A nanobody against ribosomal protein bL21, step by step

The starting design is a 120-residue nanobody that lies against the strands and loops of bL21, a large ribosomal subunit protein from Planctomycetota. All structures and binding changes described here come from computation, and none has been checked by experiment.

Target sequence: MYAIICDGGRQYKVTEGLLVDIDYRETAETGDSIEFDRVLAIGADTGLKLGHPNVSGAKVTAEVVGLEQGKKVFIQKFSRRKNYDARTGHRQKYTRIVIKSINA

Starting nanobody: QVQLVESGGGLVQAGGSLRLSCAASGSTSIFYSMGWYRQAPGKQREVVATSYILGRTNYADSVKGRFTISRDNDKNTVDLQMNNLKPEDTADYYCRAMELLSSGYAVDYWGQGTQVTVSS

Co-folded model of the target and the binder:
């Protein structure tokens, strides 16, 4: 069984026990429970449920594992006045979660 | 097959101390996290403290300053030193370990629990 969930304008295909990196949540701490009620689809051996836009009554529960940082992203800014050409390193933050349950 | 075995629970007077210990066996992998949860009668299970593989620790607000989690990688154990115990600390205490698999999945392991009772 899998679900398609929506969070922060992104979609994720998830199964129970999967580690997922979602958009950073400043208030999320390790051990916190997160519920996703925006479930776009549920796929099972018995068939596919599609939402319009969400599957009614469906929920996906997850637990926060911690902060995760992705690959360094270099941000380059250019000024019209040619006296600014700097590169800064930046790592995108994510909240890593583990999928605990998929309830249709 | 991983097994977690808790010890150290019991009856203690308010203001007293207990040390819980959890030993993991049956794993050749280092756990991503090891920690303690508790569940009082009629309440939801809550996290008490977690020790992460790189040494970061987290505590529930209700136990900060009173409880200390420590991890021994050589013995594959995690301990919880509980000081200045209060009646509201009365609960079943569960050891939990999380293993991150190369498949991109996580697996939780739970102990059977150990009872802590704090009398006033």
């Amino acid at each position: 069984m899998y679900a398609i969930i929506c969070d922060g304008g992104r979609q994720y295909k998830v199964t129970e026990g999967l580690l997922v990196d979602i958009d950073y949540r400043e208030t999320a701490e390790t051990g916190d429970s997160i519920e996703f009620d925006r479930v776009l689809a549920i796929g099972a051996d018995t068939g596919l449920k599609l939402g319009h836009p969400n599957v009614s009554g469906a929920k996906v529960t997850a637990e926060v594992v911690g902060l995760e940082q992705g690959k360094k992203v270099f941000i380059q800014k250019f000024s019209r006045r040619k006296n600014y050409d700097a590169r800064t390193g930046h790592r995108q933050k994510y909240t890593r979660i583990v999928i605990k349950s998929i309830n249709a | 097959q991983v097994q977690l075995v808790e010890s150290g629970g019991g009856l203690v007077q308010a203001g007293g101390s207990l040390r819980l210990s959890c030993a993991a066996s049956g794993s050749t992998s280092i756990f991503y996290s090891m920690g303690w949860y508790r569940q009082a009668p009629g309440k939801q299970r809550e996290v008490v403290a977690t020790s992460y593989i790189l040494g970061r620790t987290n505590y529930a607000d209700s136990v900060k300053g009173r409880f200390t989690i420590s991890r021994d990688n050589d013995k594959n154990t995690v301990d919880l030193q509980m000081n200045n115990l209060k009646p509201e600390d009365t609960a079943d205490y569960y050891c939990r370990a999380m293993e991150l698999l190369s498949s991109g999945y996580a697996v939780d392991y739970w102990g059977q629990g150990t009872q802590v009772t704090v009398s006033s």

Residues are numbered sequentially along each chain, without an antibody numbering scheme. The binder's CDR3 pairs with a target strand through backbone hydrogen bonds, G104 to target L19 and A106 to target G17, while binder Y105 rests on target E16, G17 and L18. Binder R96 and D108 form salt bridges with target E63 and K100, respectively. In CDR1, Y32 lies against target V65, and in CDR2, Y52 and R56 hydrogen-bond to target T30.

Each step makes replacements in the parent, the best design so far, and is compared with it.

Step 1 combines Y52K in CDR2 with L100N and D108L in CDR3. In the parent, these positions touch target T30, L19 and K100, respectively. The variant is predicted to bind far more weakly, and no reliable pose emerges. Aromatic packing, a hydrophobic contact and a salt bridge are all given up together, so none can be singled out.

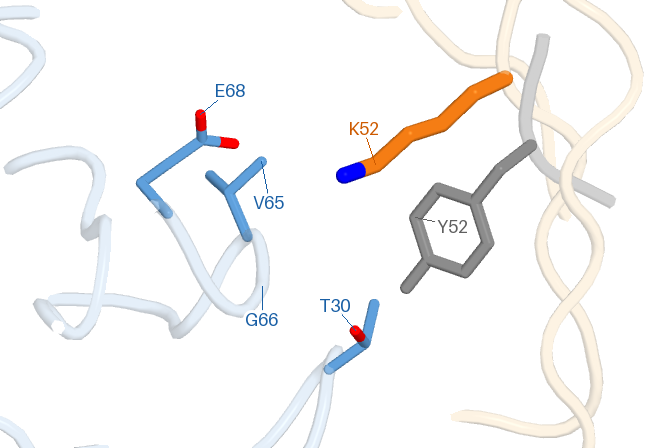
Y52K near target T30, V65, G66 and E68, with the old side chain in gray, the new one in orange and target residues in blue. These views use one predicted model apiece and draw its polar contacts as dashes; a bond that most other predictions lack is treated as absent in the text.

Step 2 makes R96P, replacing the arginine that pairs with target E63 but also sits near the positive target K100. The change is predicted to be harmless, and the parent stays. Proline makes no lasting contact, while binder R56 settles against target E29 and T30. The arginine's attraction and repulsion may have roughly cancelled.

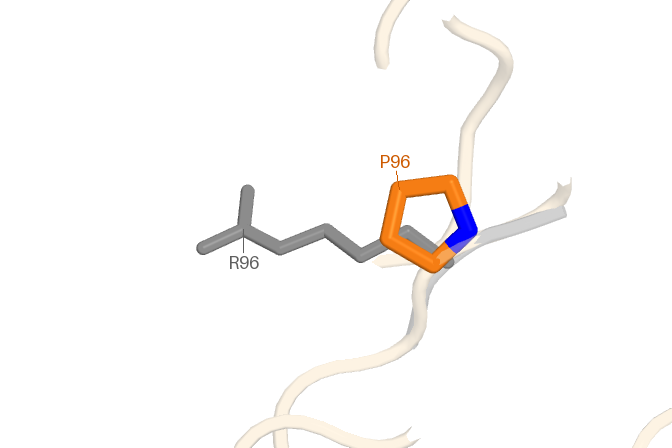
R96P, with the old binder laid onto the new pose and no target residue close enough to draw.

Step 3 tries Y32Q, R96M and G104F, changing the tyrosine on target V65, the arginine at target E63 and the glycine bonded to target L19. It comes out far behind in the prediction, with no dependable pose. Since the arginine has just proved dispensable, suspicion falls more on the other replacements. Phenylalanine could crowd the backbone pairing or disfavor a conformation that glycine adopts easily.

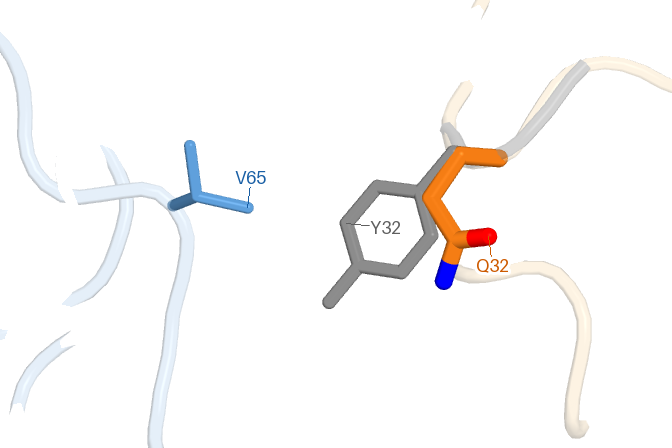
Y32Q beside target V65, with the variant laid onto the earlier design's pose.

Step 4 puts arginine in place of the tyrosine lying on target V65, Y32R. The modelled interaction is about as strong as before, so the parent is kept. Arginine hydrogen-bonds to the backbone of V65, and CDR2 picks up contacts with target E63 and T30. These gains plausibly just offset the lost ring packing.

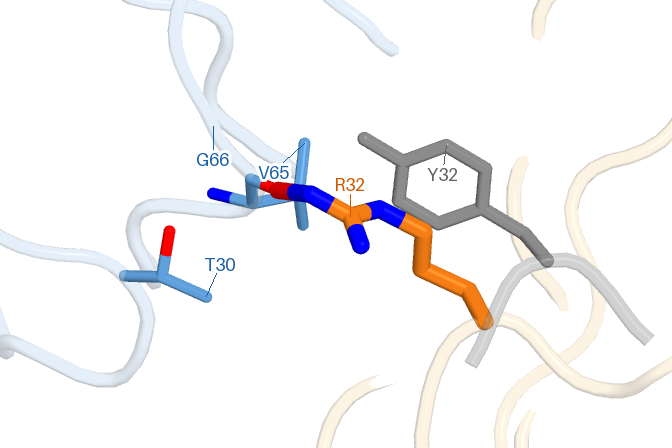
Y32R with target T30, V65 and G66.

Step 5 brings together G104F, Y105S and D108Q in CDR3. The glycine bonds to target L19, the tyrosine covers target E16 to L18 and hydrogen-bonds to target T15, and the aspartate pairs with target K100. The modelled interface deteriorates sharply, leaving no trustworthy pose. Adding bulk at 104 while removing the neighboring ring could unsettle the strand pairing, though the effects cannot be separated.

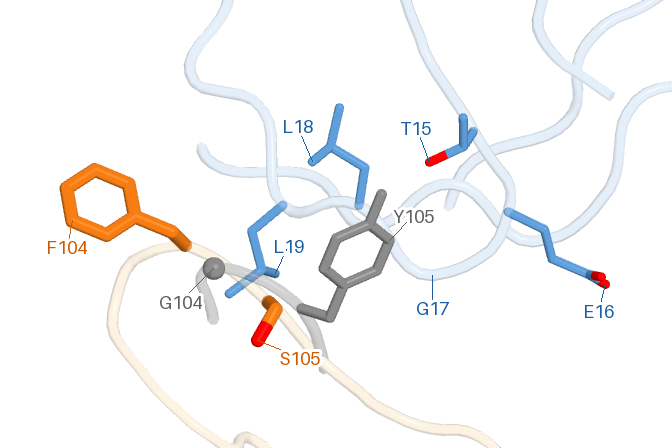
Y105S and G104F with target T15, E16, G17, L18 and L19.

Step 6 makes Y52F, N58R and R96S. Binder Y52 packs against and hydrogen-bonds to target T30, binder N58 only grazes that residue, and binder R96 pairs with target E63. This variant is predicted to bind more tightly and becomes the parent. F52 lies on target T30 and G31, while R58 bonds to the T30 backbone and forms a salt bridge with target D32. S96 has no steady partner. Binder Y32 also gains a bond to the target V65 backbone, and binder M98 packs against target V98. A better fit to the acidic stretch around T30 is a reasonable explanation, but the credit belongs to the set.

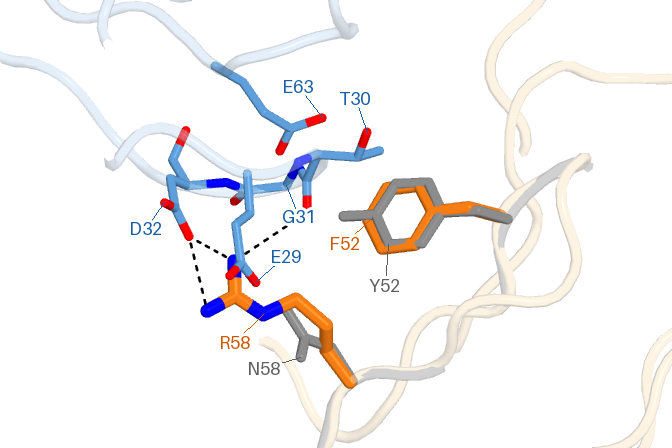
Y52F and N58R with target E29, T30, G31, D32 and E63, the old binder laid onto the new pose.

Step 7 introduces M98Q, Y105W and A106Q. Binder M98 and A106 both touch target V98, with A106 also bonded to target G17, and Y105 contacts target T15, G17 and L18. The trio is predicted to be very harmful, and the model finds no convincing pose. Polar glutamines may suit the valine poorly, and the larger residues at 105 and 106 may not fit along the strand.

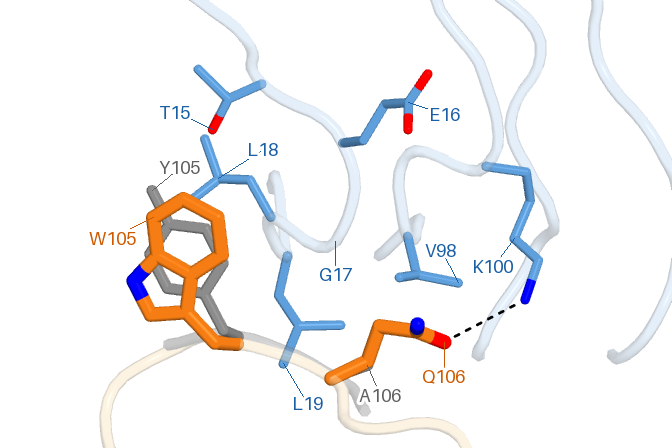
Y105W and A106Q with target T15 to L19, V98 and K100.

Step 8 makes L54N, at a CDR2 leucine with no consistent target contact. The modelled interaction gets stronger, and N54 is carried forward. Asparagine both packs against target T30 and hydrogen-bonds to it. Meanwhile, binder Y32 shifts its backbone bond from target V65 to V64, and binder R58 loses its bond to T30. The gain probably comes from giving the threonine a short polar partner, which leucine could not be.

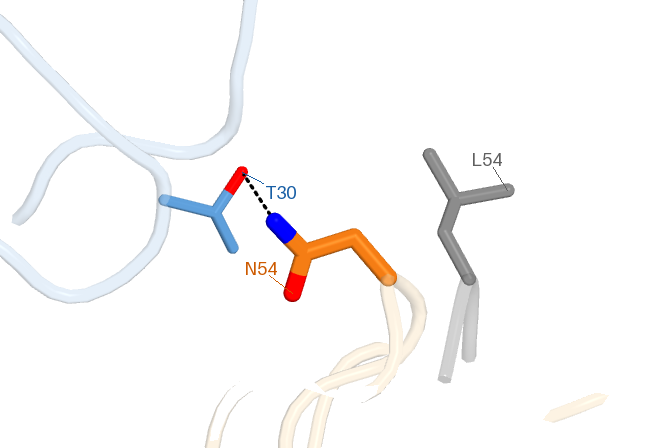
L54N beside target T30.

Step 9 tests Y32I, N54G and A106N. The tyrosine touches target T30, V64 and V65, the asparagine holds target T30, and the alanine pairs with target G17. Binding is predicted to be much weaker, and no pose is well supported. Glycine removes the side chain that has just helped, but the other replacements may contribute too.

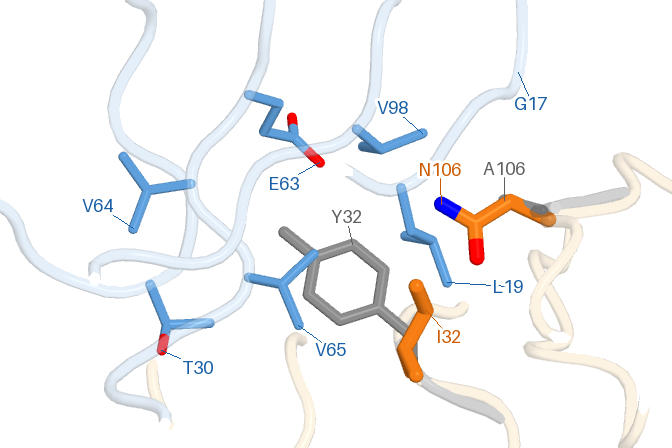
Y32I and A106N with target G17, L19, T30, V64, V65 and V98, the variant laid onto the earlier design's pose.

Step 10 makes Y32D alone, exchanging the ring that rests on target T30 and V65 and bonds to the target V64 backbone. It comes out behind in the prediction. The aspartate finds no stable contact, and binder N54 stops packing on T30, although binder R56 starts to. A short, negative side chain probably cannot cover the valine and is unwelcome near target E63.

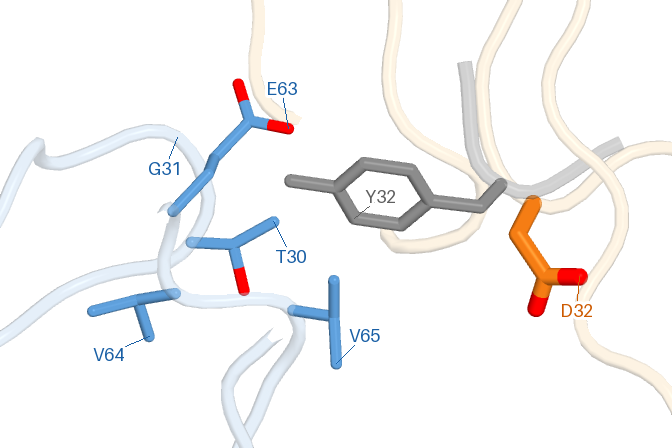
Y32D with target T30, G31, E63, V64 and V65.

Step 11 makes T28G, at a CDR1 threonine that has no steady hold on the target. The replacement is predicted to be harmless but is not adopted. Glycine makes no contact either, as fits a position outside the interface.

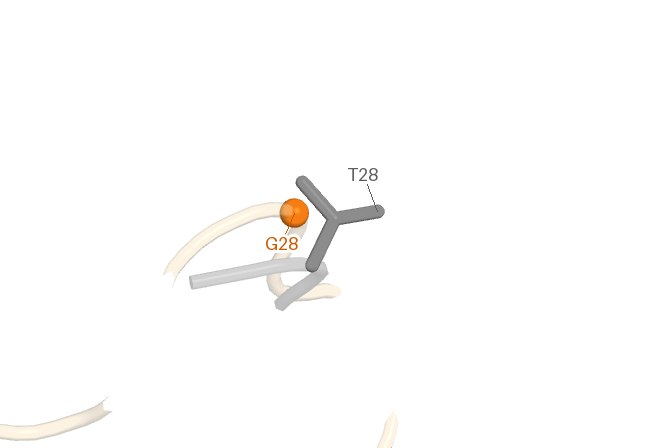
T28G, with no target residue close enough to draw.

Step 12 combines R56Y, Y105R and D108Y. Binder R56 now forms salt bridges with target E29 and D32 and bonds to the target T30 backbone. Binder Y105 contacts target T15, G17 and L18, while binder D108 only brushes target K100. The modelled interaction gets far weaker, with no credible pose. Losing the ring at 105 is one plausible cause, confounded by the changes at 56 and 108.

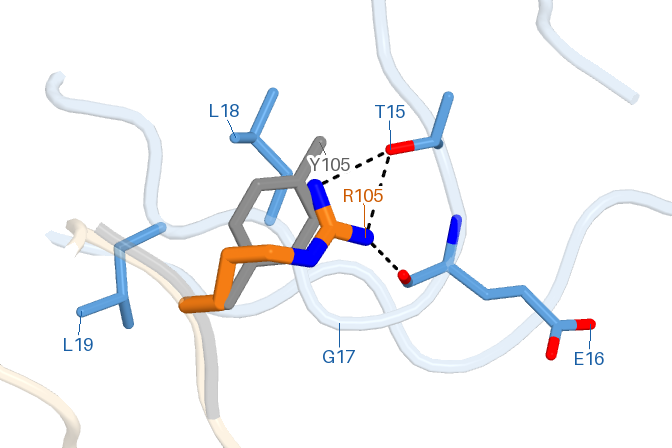
Y105R with target T15, E16, G17, L18 and L19.

Step 13 joins Y32R, R56Y and A106P, altering the tyrosine on target V65, the arginine between target E29 and D32, and the alanine paired with target G17. The variant falls far behind in the prediction and has no reliable pose. Y32R was tolerated in an earlier parent. Proline is a natural suspect, because it has no backbone NH to donate in strand pairing, but it is not tested alone.

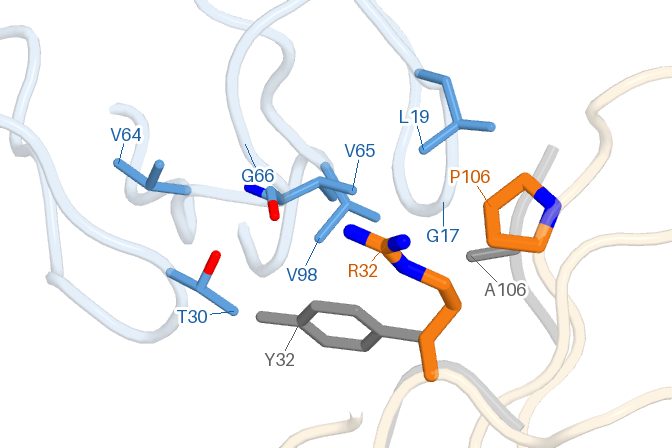
Y32R and A106P with target G17, L19, T30, V64, V65 and V98, the variant laid onto the earlier design's pose.

Step 14 makes F52Y, R56Q and Y105F. Binder F52 lies on target T30, G31 and E63, R56 pairs with target E29 and D32, and Y105 covers target G17 and L18 while bonding to target T15. Predicted binding is essentially unchanged, and the parent stands. Y52 still covers T30 and G31, Q56 scarcely reaches T30, and F105 keeps its packing without the T15 bond. Binder R58 regains its bond to the T30 backbone, which may partly compensate. The rings seem to matter more than their hydroxyls, and the salt bridges from 56 appear dispensable here.

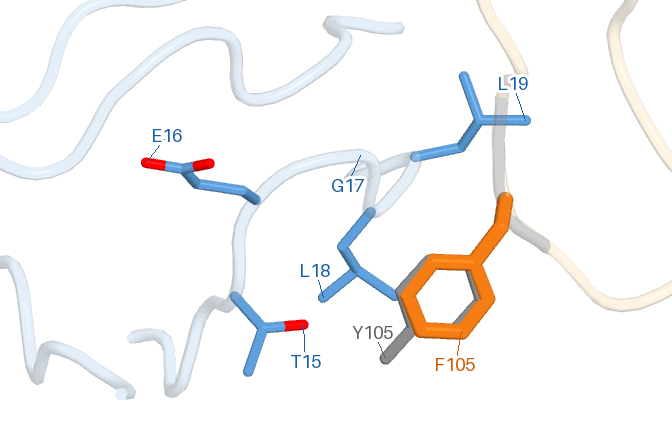
Y105F with target T15, E16, G17, L18 and L19.

Step 15 reverses a charge with D108R, where the aspartate makes only glancing contact with target K100. The modelled interface neither improves nor deteriorates, so the aspartate stays. Arginine sits near the like-charged lysine at no evident cost, perhaps because both flexible side chains can turn toward solvent.

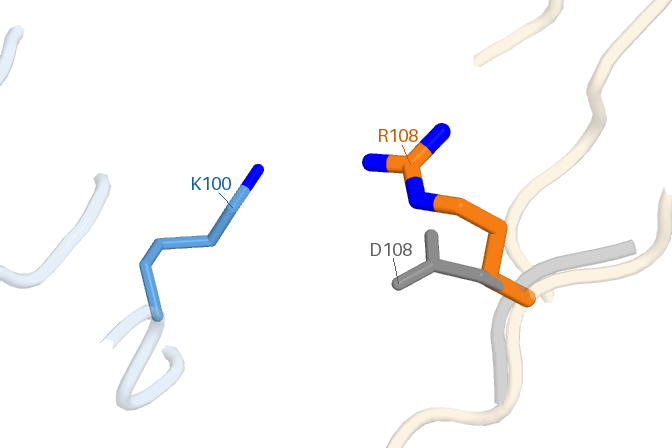
D108R beside target K100.

Step 16 tries R58L, replacing an arginine that in this parent hydrogen-bonds to the backbone of target G31. The variant comes out level in the prediction and is not kept. Leucine packs against G31 instead, apparently a fair trade. This cautions against crediting the gain in step 6 to the arginine's charge alone.

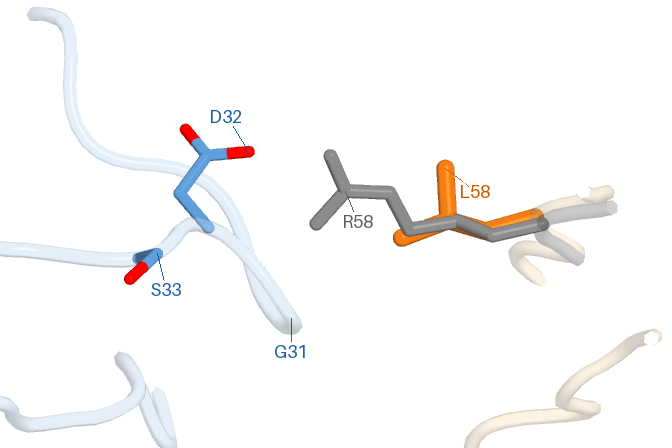
R58L with target G31, D32 and S33.

Step 17 makes A106S, at the alanine whose backbone pairs with target G17. It is predicted to bind about as tightly as the parent, which is retained. Serine preserves the pairing and adds a side-chain bond to the G17 backbone. It is presumably small enough to fit, and its new bond may merely replace one to water.

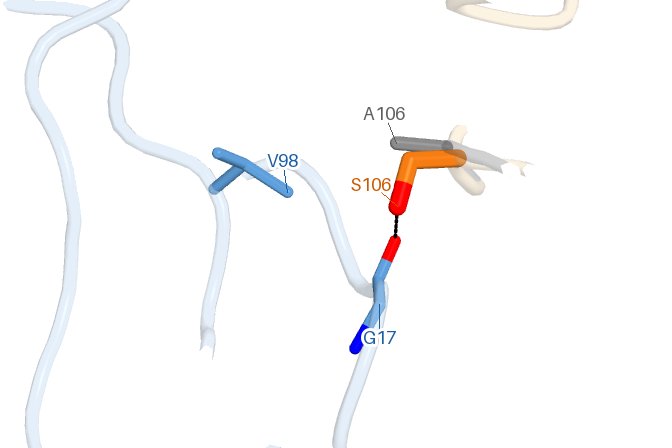
A106S with target G17 and V98.

Step 18 makes Y32H, replacing the tyrosine that touches target T30 and V65 and bonds to the target V64 backbone. The modelled interface improves, and the variant becomes the parent. Histidine keeps only the packing on V65, while binder R56 gains packing on T30. The smaller ring may sit more comfortably, but the contacts do not clearly explain the gain.

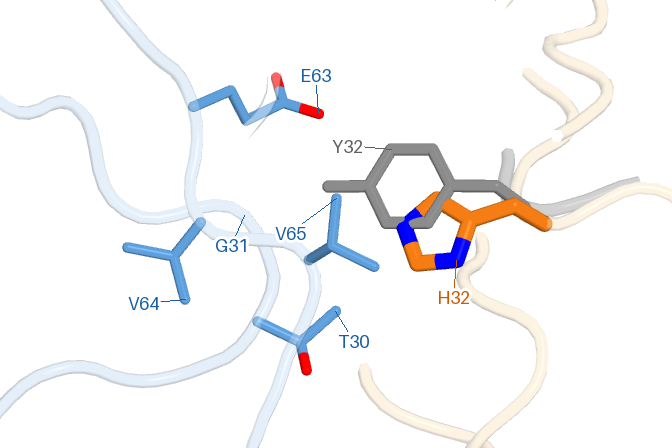
Y32H with target T30, G31, E63, V64 and V65.

The best design overall carries Y32H, Y52F, L54N, N58R and R96S. It is predicted to bind far more tightly than the start, with a confidently modelled interface.

Final nanobody: QVQLVESGGGLVQAGGSLRLSCAASGSTSIFHSMGWYRQAPGKQREVVATSFINGRTRYADSVKGRFTISRDNDKNTVDLQMNNLKPEDTADYYCSAMELLSSGYAVDYWGQGTQVTVSS

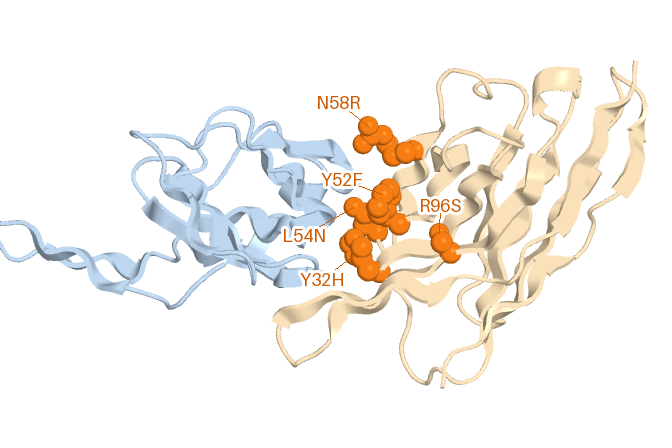
The whole final complex, with the target in pale blue, the binder in pale orange and side chains that differ from the start as orange spheres.

For this target, the predictions favor a CDR3 that pairs its backbone with target G17 and L19. That suggests glycine at binder 104, tyrosine or phenylalanine at 105, and alanine or serine at 106. Hydrophobic residues at binder 98 and 100 cover target V98 and L19. Every variant with a larger residue or proline at 104 or 106, or with serine, arginine or tryptophan at 105, loses its pose. These choices are best avoided, although each is tested only alongside other replacements.

Around target T30, the predictions favor an aromatic ring at binder 52 and a short hydrogen-bonding side chain, asparagine, at 54. Against target V65, histidine does best at binder 32, tyrosine and arginine are workable, and aspartate should be avoided. Arginines at binder 56 and 58 complement target E29 and D32, yet each can be replaced without a predicted loss, as can the starting charges at binder 96 and 108. The modelled interface seems to depend more on backbone pairing and well-fitted side chains than on any one salt bridge.